Side-chain changes in a nanobody against a DUF1871 family protein

The starting design was a nanobody (VHH) modeled against a helical surface of its target, a DUF1871 family protein from Pseudomonadota. All structures here were computed rather than measured, so every effect on binding is a prediction.

Target sequence: MTTPQVEAVARVLAEWNPLGDAAKKVTDLDGYRVEAADIVFGLKIRGDSVSLEKHVMDVLNQAFELKLDPQSCAGPAKKIAAVLAEKD

Starting design: EVQLVESGGGVVQPGGSLRLSCAASGFTVSSHGMSWVRQAPGKGPEWVSAISFRTARTYYADSVKGRFTISRDNSKNTLYLQMNSLRPEDTALYYCAKDFGPKDDSDGYISSQGTLVTVSS

Predicted structure:
């Protein structure tokens, strides 16, 4: 599903770029598209029962062994929620 | 052609275990979100467990956490659900489903026909 939803979320993640310069060393990062798809899939499965900033944090920390906290994910999560609301 | 064929259902006593299998063809299981869904007699579908793409993030409904384990074997292109400590309320038709992947959703959401699990003494 390279749907508008995944593309829109990937754009938010790429602008945020939580990996910083380390992003250059990730093979096939593809603009964070895999992580964007994971975020969209998890929301589809769990619905409104999950905090979006915690969900974003969990996906990225698992994918890249980061140590983000929910507060650092709040800004990107708000943008993700906005772009997903536009897609219905 | 995308196909999902499940097996492993049967009758088991409370406290018992079963392992469900879901053999996939026409796509690679690790390239898509995969899930197990159950439907008890007279009730609507209830999502049970899911596993994501290559990242293999797993999700469980609260009613099955700690008792059920979703996994896959990419060499056999097969999804599994290990069900332990089964209870009468786990009695249902269980089926697997393919969802979207990060790079391919050409076939959409597809589900298998289901395998019956009966938990009774």
């Amino acid at each position: 599903m390279t749907t508008p939803q995944v593309e829109a979320v990937a754009r938010v993640l790429a602008e945020w770029n939580p990996l910083g310069d380390a992003a250059k060393k990730v093979t096939d990062l593809d603009g964070y598209r895999v992580e964007a798809a994971d975020i969209v899939f998890g929301l589809k499965i769990r619905g409104d029962s999950v905090s979006l900033e915690k969900h974003v944090m969990d996906v990225l920390n698992q994918a890249f062994e980061l140590k983000l906290d929910p507060q650092s994910c709040a800004g990107p999560a708000k943008k993700i929620a906005a772009v997903l609301a536009e897609k219905d | 052609e995308v196909q999902l064929v499940e097996s492993g259902g049967g009758v088991v006593q409370p406290g018992g275990s079963l392992r469900l299998s879901c053999a996939a063809s026409g796509f690679t299981v690790s390239s898509h979100g995969m899930s197990w869904v159950r439907q008890a007699p007279g009730k609507g579908p209830e999502w049970v467990s899911a596993i994501s793409f290559r990242t293999a993030r797993t999700y469980y409904a609260d009613s099955v956490k700690g008792r059920f384990t979703i996994s896959r074997d990419n060499s056999k292109n097969t999804l599994y659900l290990q069900m332990n400590s089964l209870r009468p309320e786990d009695t249902a038709l269980y089926y697997c489903a393919k969802d979207f992947g990060p790079k391919d959703d050409s076939d959409g959401y597809i589900s298998s026909q289901g395998t019956l699990v009966t938990v009774s003494s």

Numbering is sequential along each chain and follows no antibody scheme. The binder's Ser52 and Thr55 hydrogen-bonded to target Asp38, and its Arg57 to target Gln62 and the Asp58 backbone. Binder Trp47, Ala50, Tyr59, Asp99 and Phe100 covered a hydrophobic patch around target Phe41 and Ile45. Each round changed the best design so far, called the template.

Round 1 put isoleucine in place of Phe100 and glutamate in place of Tyr109. Phe100 had rested on target Ala37, Val40 and Phe41, while Tyr109 had no lasting contact. Computed binding went down. Ile100 only grazed Phe41, Glu109 stayed clear, and binder Ala50 lost target Ile45. Reduced packing may explain this, though neither change was tested alone.

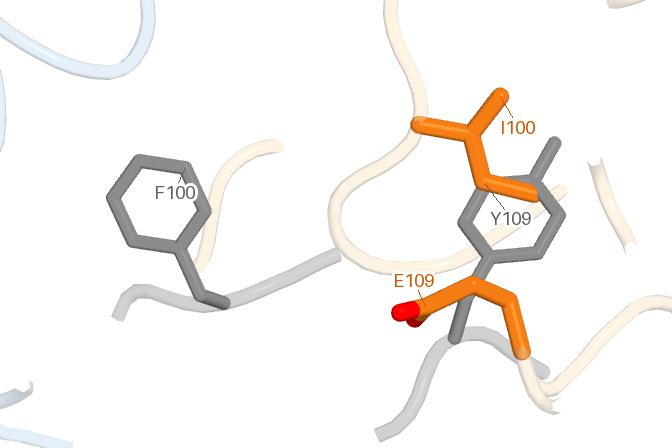
Ile100 and Glu109, with the old binder laid onto the new pose; close-ups show old side chains in gray, new ones in orange and any target residues in blue. Here and below, any dashes link polar atoms that lie close in one sampled model; the description keeps to bonds found in a majority of the models.

Round 2 tried glutamate in place of Phe53, which lay against target Ala37 and Asp38. The change was predicted to diminish binding. No reliable pose emerged, perhaps because a negative charge beside Asp38 is unfavorable.

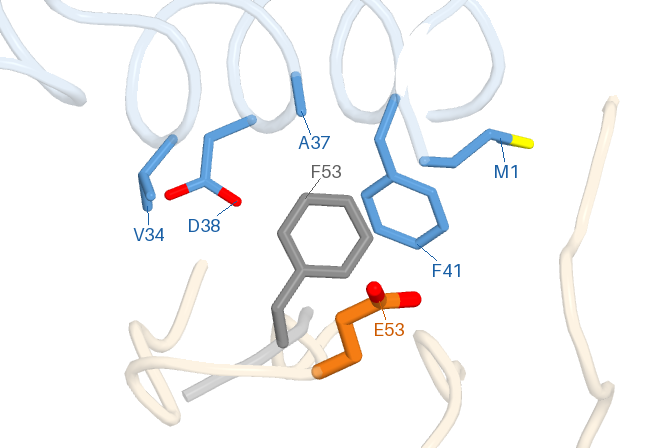
Glutamate in place of Phe53, with target Val34, Ala37, Asp38 and Phe41.

Round 3 placed tryptophan in place of Pro102, which touched target Val34. The variant was expected to be a much weaker binder. Its placement was uncertain; the loop may have missed proline's rigidity or lacked room for the large ring.

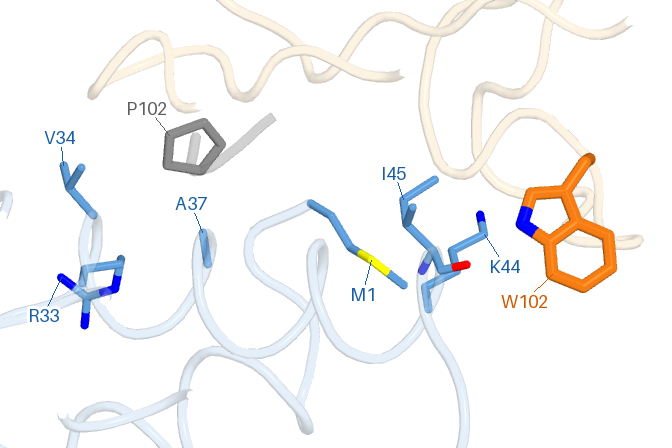
Tryptophan in place of Pro102, laid onto the earlier pose, with target Arg33, Val34 and Ala37.

Round 4 used isoleucine in place of Gly101, which had no persistent target contact. This was predicted to be damaging. The complex was poorly defined, possibly because the loop needs backbone angles that suit glycine.

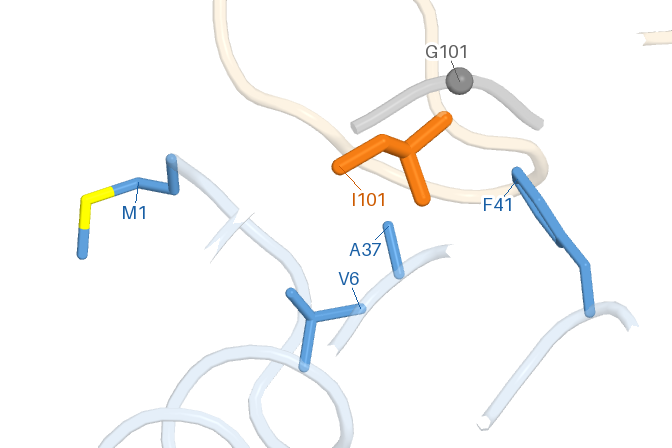
Isoleucine in place of Gly101, with target Met1, Val6, Ala37 and Phe41.

Round 5 put tyrosine in place of Phe53, the ring against target Ala37 and Asp38. Computed binding went down sharply. There was no dependable pose to inspect, but the added hydroxyl may have been costly to bury.

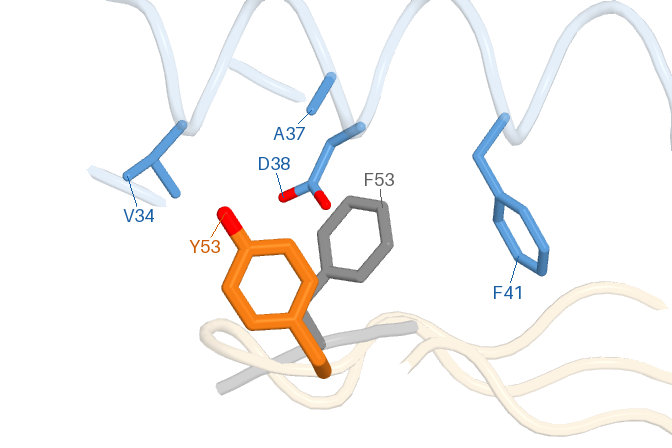
Tyrosine in place of Phe53, with target Val34, Ala37, Asp38 and Phe41.

Round 6 combined valine in place of Phe53 with glutamate in place of Pro102, replacing residues that covered target Val34, Ala37 and Asp38. The pair was predicted to diminish binding greatly. The binder could not be placed reliably, and the two effects could not be separated.

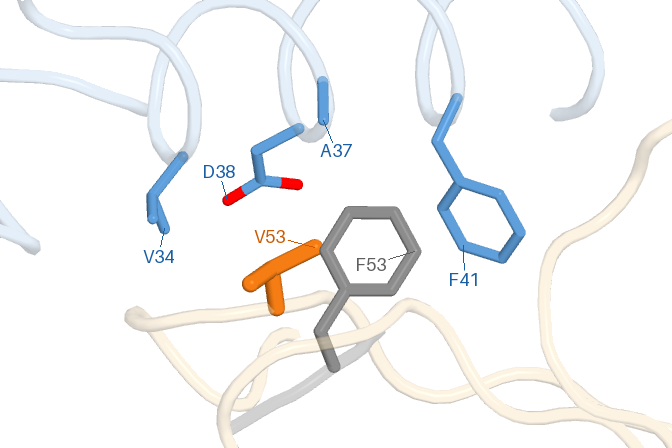
Valine in place of Phe53, with target Val34, Ala37, Asp38 and Phe41.

Round 7 tested proline in place of Gly101, which lacked a regular partner on the target. A much weaker binder was expected. The pose was unresolved, as with isoleucine, again suggesting a need for glycine's flexibility or small size.

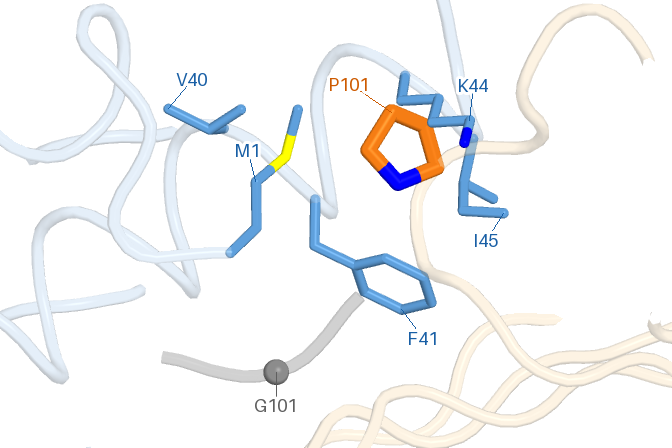
Proline in place of Gly101, laid onto the earlier pose, with target Val40, Phe41, Lys44 and Ile45.

Round 8 introduced leucine in place of Lys103, which only brushed target Met1. Computed binding went down. Leu103 made no lasting contact, and so small a difference does not explain the result.

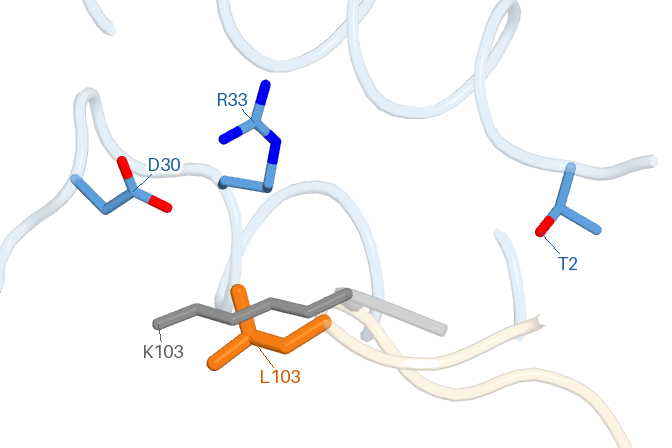
Leucine in place of Lys103, with target Thr2, Asp30 and Arg33.

Round 9 put glycine in place of Arg54, which had no consistent hold on the target. The change was predicted to boost binding and entered the template. Gly54 only skimmed target Val34 and Asp38, but binder Thr55 now reached target Ala63, and backbone hydrogen bonds joined binder Phe53 to Asp38 and binder Asp99 to target Lys44. Glycine probably let the loop settle more closely around Asp38.

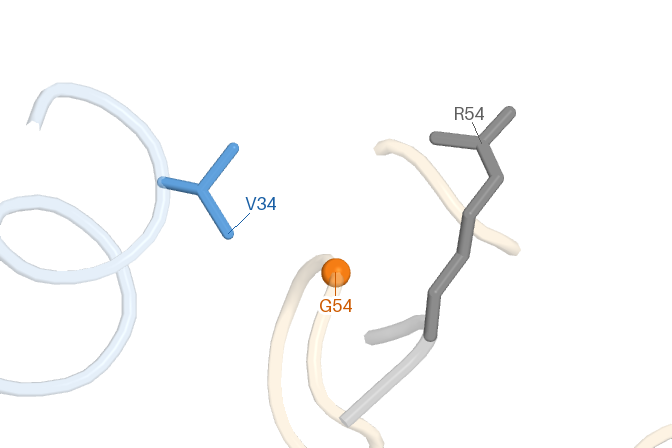
Glycine in place of Arg54, with target Val34.

Round 10 tried isoleucine in place of Ser52, which hydrogen-bonded to target Asp38 and leaned on Phe41. This was predicted to be severely damaging. No convincing pose remained, plausibly because a branched side chain crowded the site.

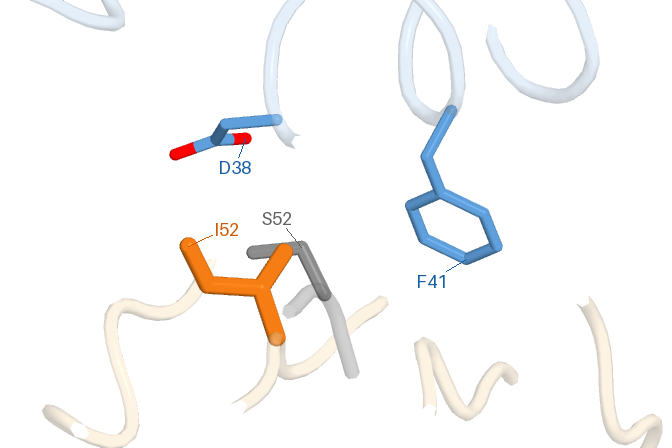
Isoleucine in place of Ser52, with target Asp38 and Phe41.

Round 11 paired arginine in place of Phe53 with valine in place of Gly101. Phe53 had covered target Val34 and Ala37 and bonded to Asp38 through its backbone, while Gly101 grazed target Lys44 and Ile45. Computed binding went down steeply. The arrangement was uncertain, and a charge on a nonpolar patch, a stiffer loop or both could be responsible.

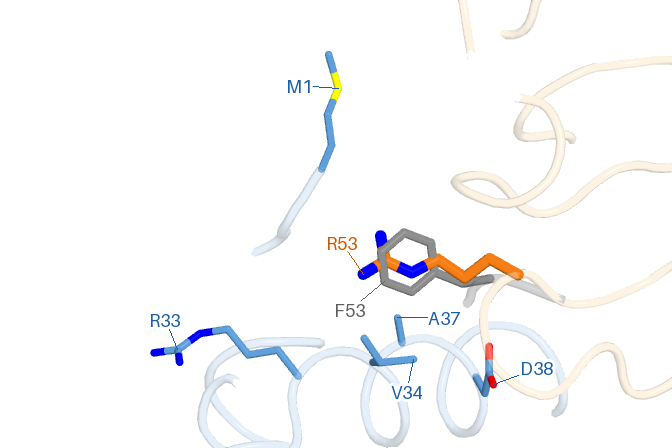
Arginine in place of Phe53, with target Arg33, Val34, Ala37 and Asp38.

Round 12 used glutamate in place of Gly33, which lightly touched target Phe41. The variant was expected to be a far weaker binder. It had no well-defined pose; the space beside Phe41 may not admit a larger, charged group.

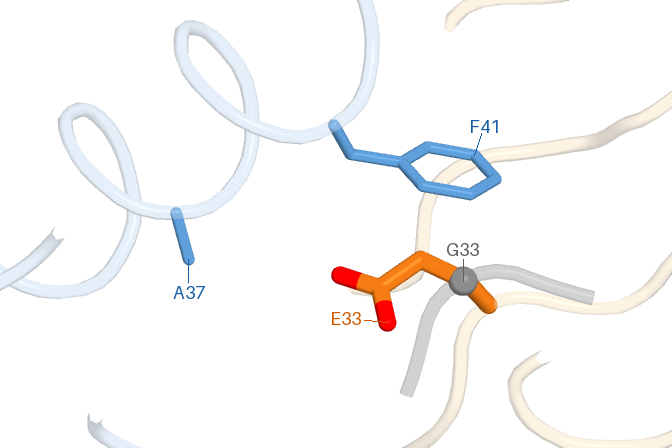
Glutamate in place of Gly33, with target Ala37 and Phe41.

Round 13 put glutamate in place of Ile51, also in marginal contact with target Phe41. The change was predicted to diminish binding. Glu51 found no steady partner and the pose shifted, bringing binder Asp99 against Phe41 but breaking the backbone hydrogen bonds gained in round 9. This position usually faces a nanobody's core, so a charge may have disturbed the loop's support.

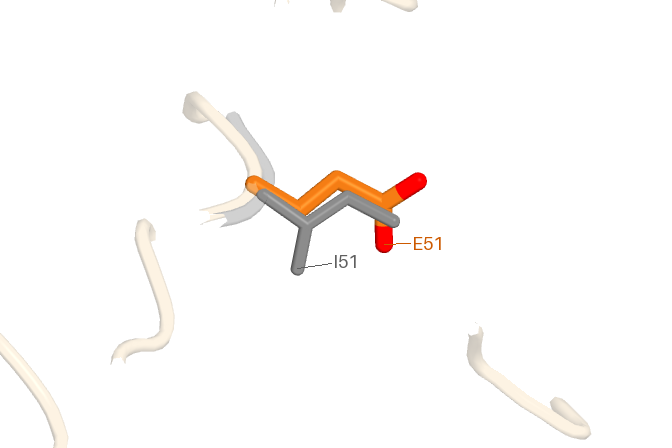
Glutamate in place of Ile51, with the old binder laid onto the new pose.

Round 14 tested methionine in place of Phe53, which still lay on target Val34 and Ala37 with its backbone bonded to Asp38. This was predicted to be advantageous, and the variant became the template. Met53 nestled against Ala37, Asp38 and Phe41. Binder Asp104 gained a salt bridge to target Lys44, while binder Lys103 left target Ile45. A flexible nonpolar chain may fit here better than a ring or a charge.

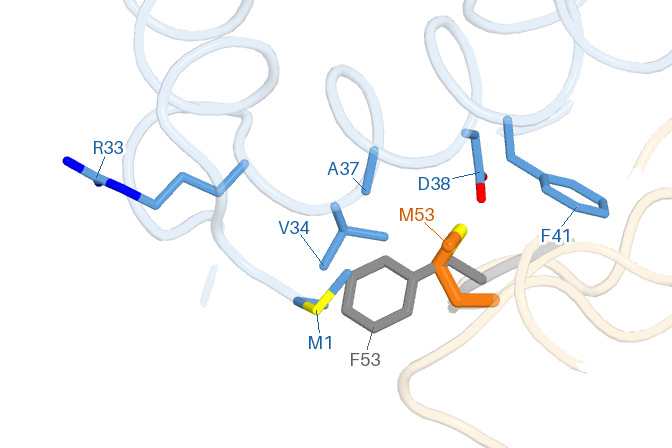
Methionine in place of Phe53, with target Val34, Ala37, Asp38 and Phe41.

Round 15 applied glutamate in place of Gly33 to this template, where the glycine still just reached target Phe41. Computed binding again went down sharply. The pose was once more unreliable, consistent with too little room for glutamate.

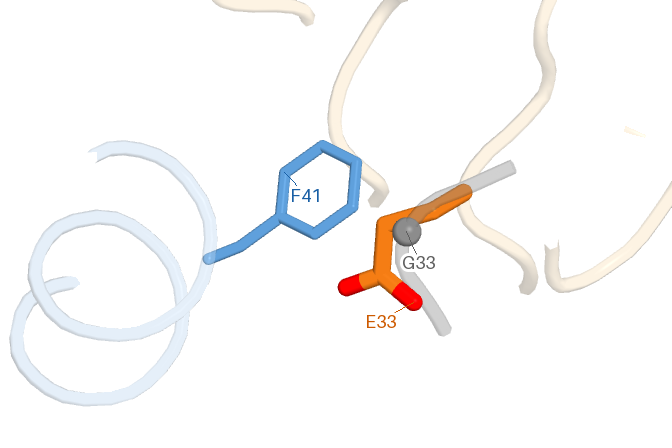
Glutamate in place of Gly33, with target Phe41.

Round 16 introduced tyrosine in place of Lys103, which by now rested on target Lys44 and Gly47 and shared a backbone-to-backbone hydrogen bond with Lys44. The change was predicted to be highly damaging. Tyr103 lay on target Ile45 instead, and binder Arg57 lost its hold on target Val59 and the Asp58 backbone. The ring may have displaced the loop, with effects across the interface.

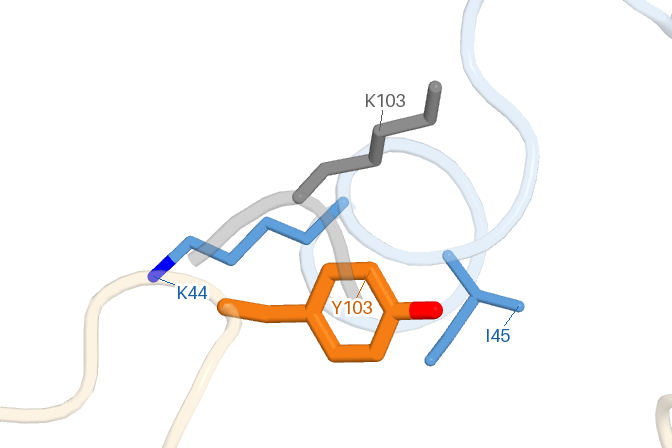
Tyrosine in place of Lys103, with the old binder laid onto the new pose and target Lys44 and Ile45 drawn.

Round 17 combined alanine in place of Ser52 with isoleucine in place of Arg57. Ser52 had bonded to target Asp38 and touched Phe41. Arg57 had stretched over target Asp58, Val59 and Gln62, making hydrogen bonds but lying near the target's like-charged Arg46. Computed binding went up, and both changes were kept. Ala52 sat against Asp38, and Ile57 against Val59 and Gln62. Binder Met53 moved its packing from Asp38 and Phe41 to target Val34, and its backbone and that of Gly54 bonded to Asp38. Relief of repulsion and these backbone bonds may have outweighed the bonds lost, though neither change can be credited alone.

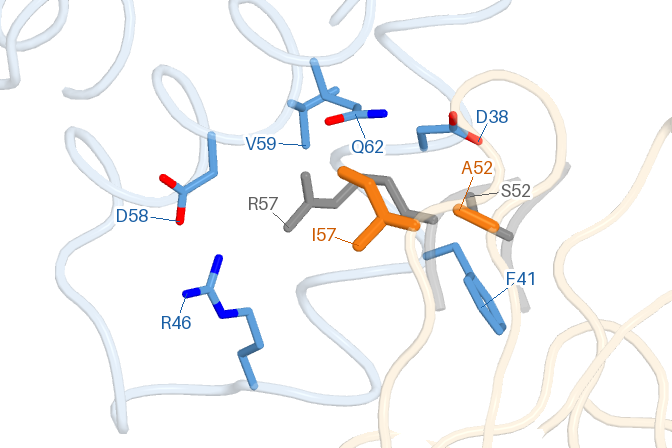
Isoleucine in place of Arg57 and alanine in place of Ser52, with target Asp38, Phe41, Arg46, Asp58, Val59 and Gln62.

The best design overall carried Ala52, Met53, Gly54 and Ile57. Its interface was modeled with confidence, and it was expected to be a much stronger binder than the starting design.

Final design: EVQLVESGGGVVQPGGSLRLSCAASGFTVSSHGMSWVRQAPGKGPEWVSAIAMGTAITYYADSVKGRFTISRDNSKNTLYLQMNSLRPEDTALYYCAKDFGPKDDSDGYISSQGTLVTVSS

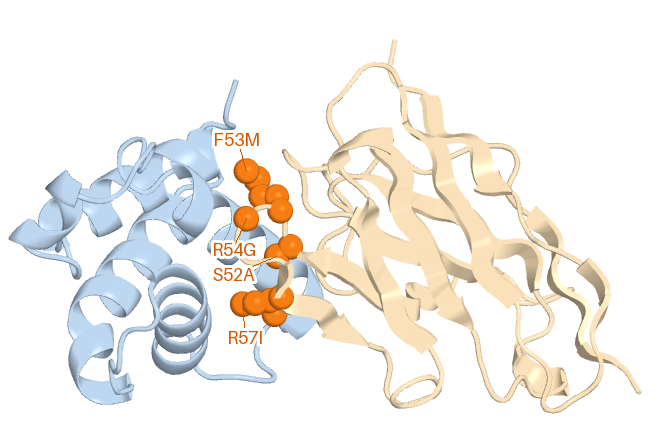
The final complex, with the target pale blue, the binder pale orange and side chains that differ from the start as orange spheres.

The predictions favored a binder loop fitted closely around target Asp38, offering hydrogen bonds from the backbone at positions 53 to 55 and from the Thr55 side chain. That loop did best with a small residue at 52, flexible nonpolar methionine at 53 and glycine at 54. Alongside Ala52, an uncharged hydrophobic residue at 57 suited target Val59 and Gln62. Binder Trp47, Ala50, Tyr59 and Pro102 supplied nonpolar cover for target Ile45, while target Lys44 was held by the binder's Lys103 backbone and by salt bridges from Asp104 and Asp107, two acids that were never varied.

On the binder, the predictions argued against glutamate at 33, 51 or 53, bulk at 52, and tyrosine at 53. They also favored keeping Phe100 through Lys103, since every variant that altered this stretch, alone or with another change, lowered computed binding.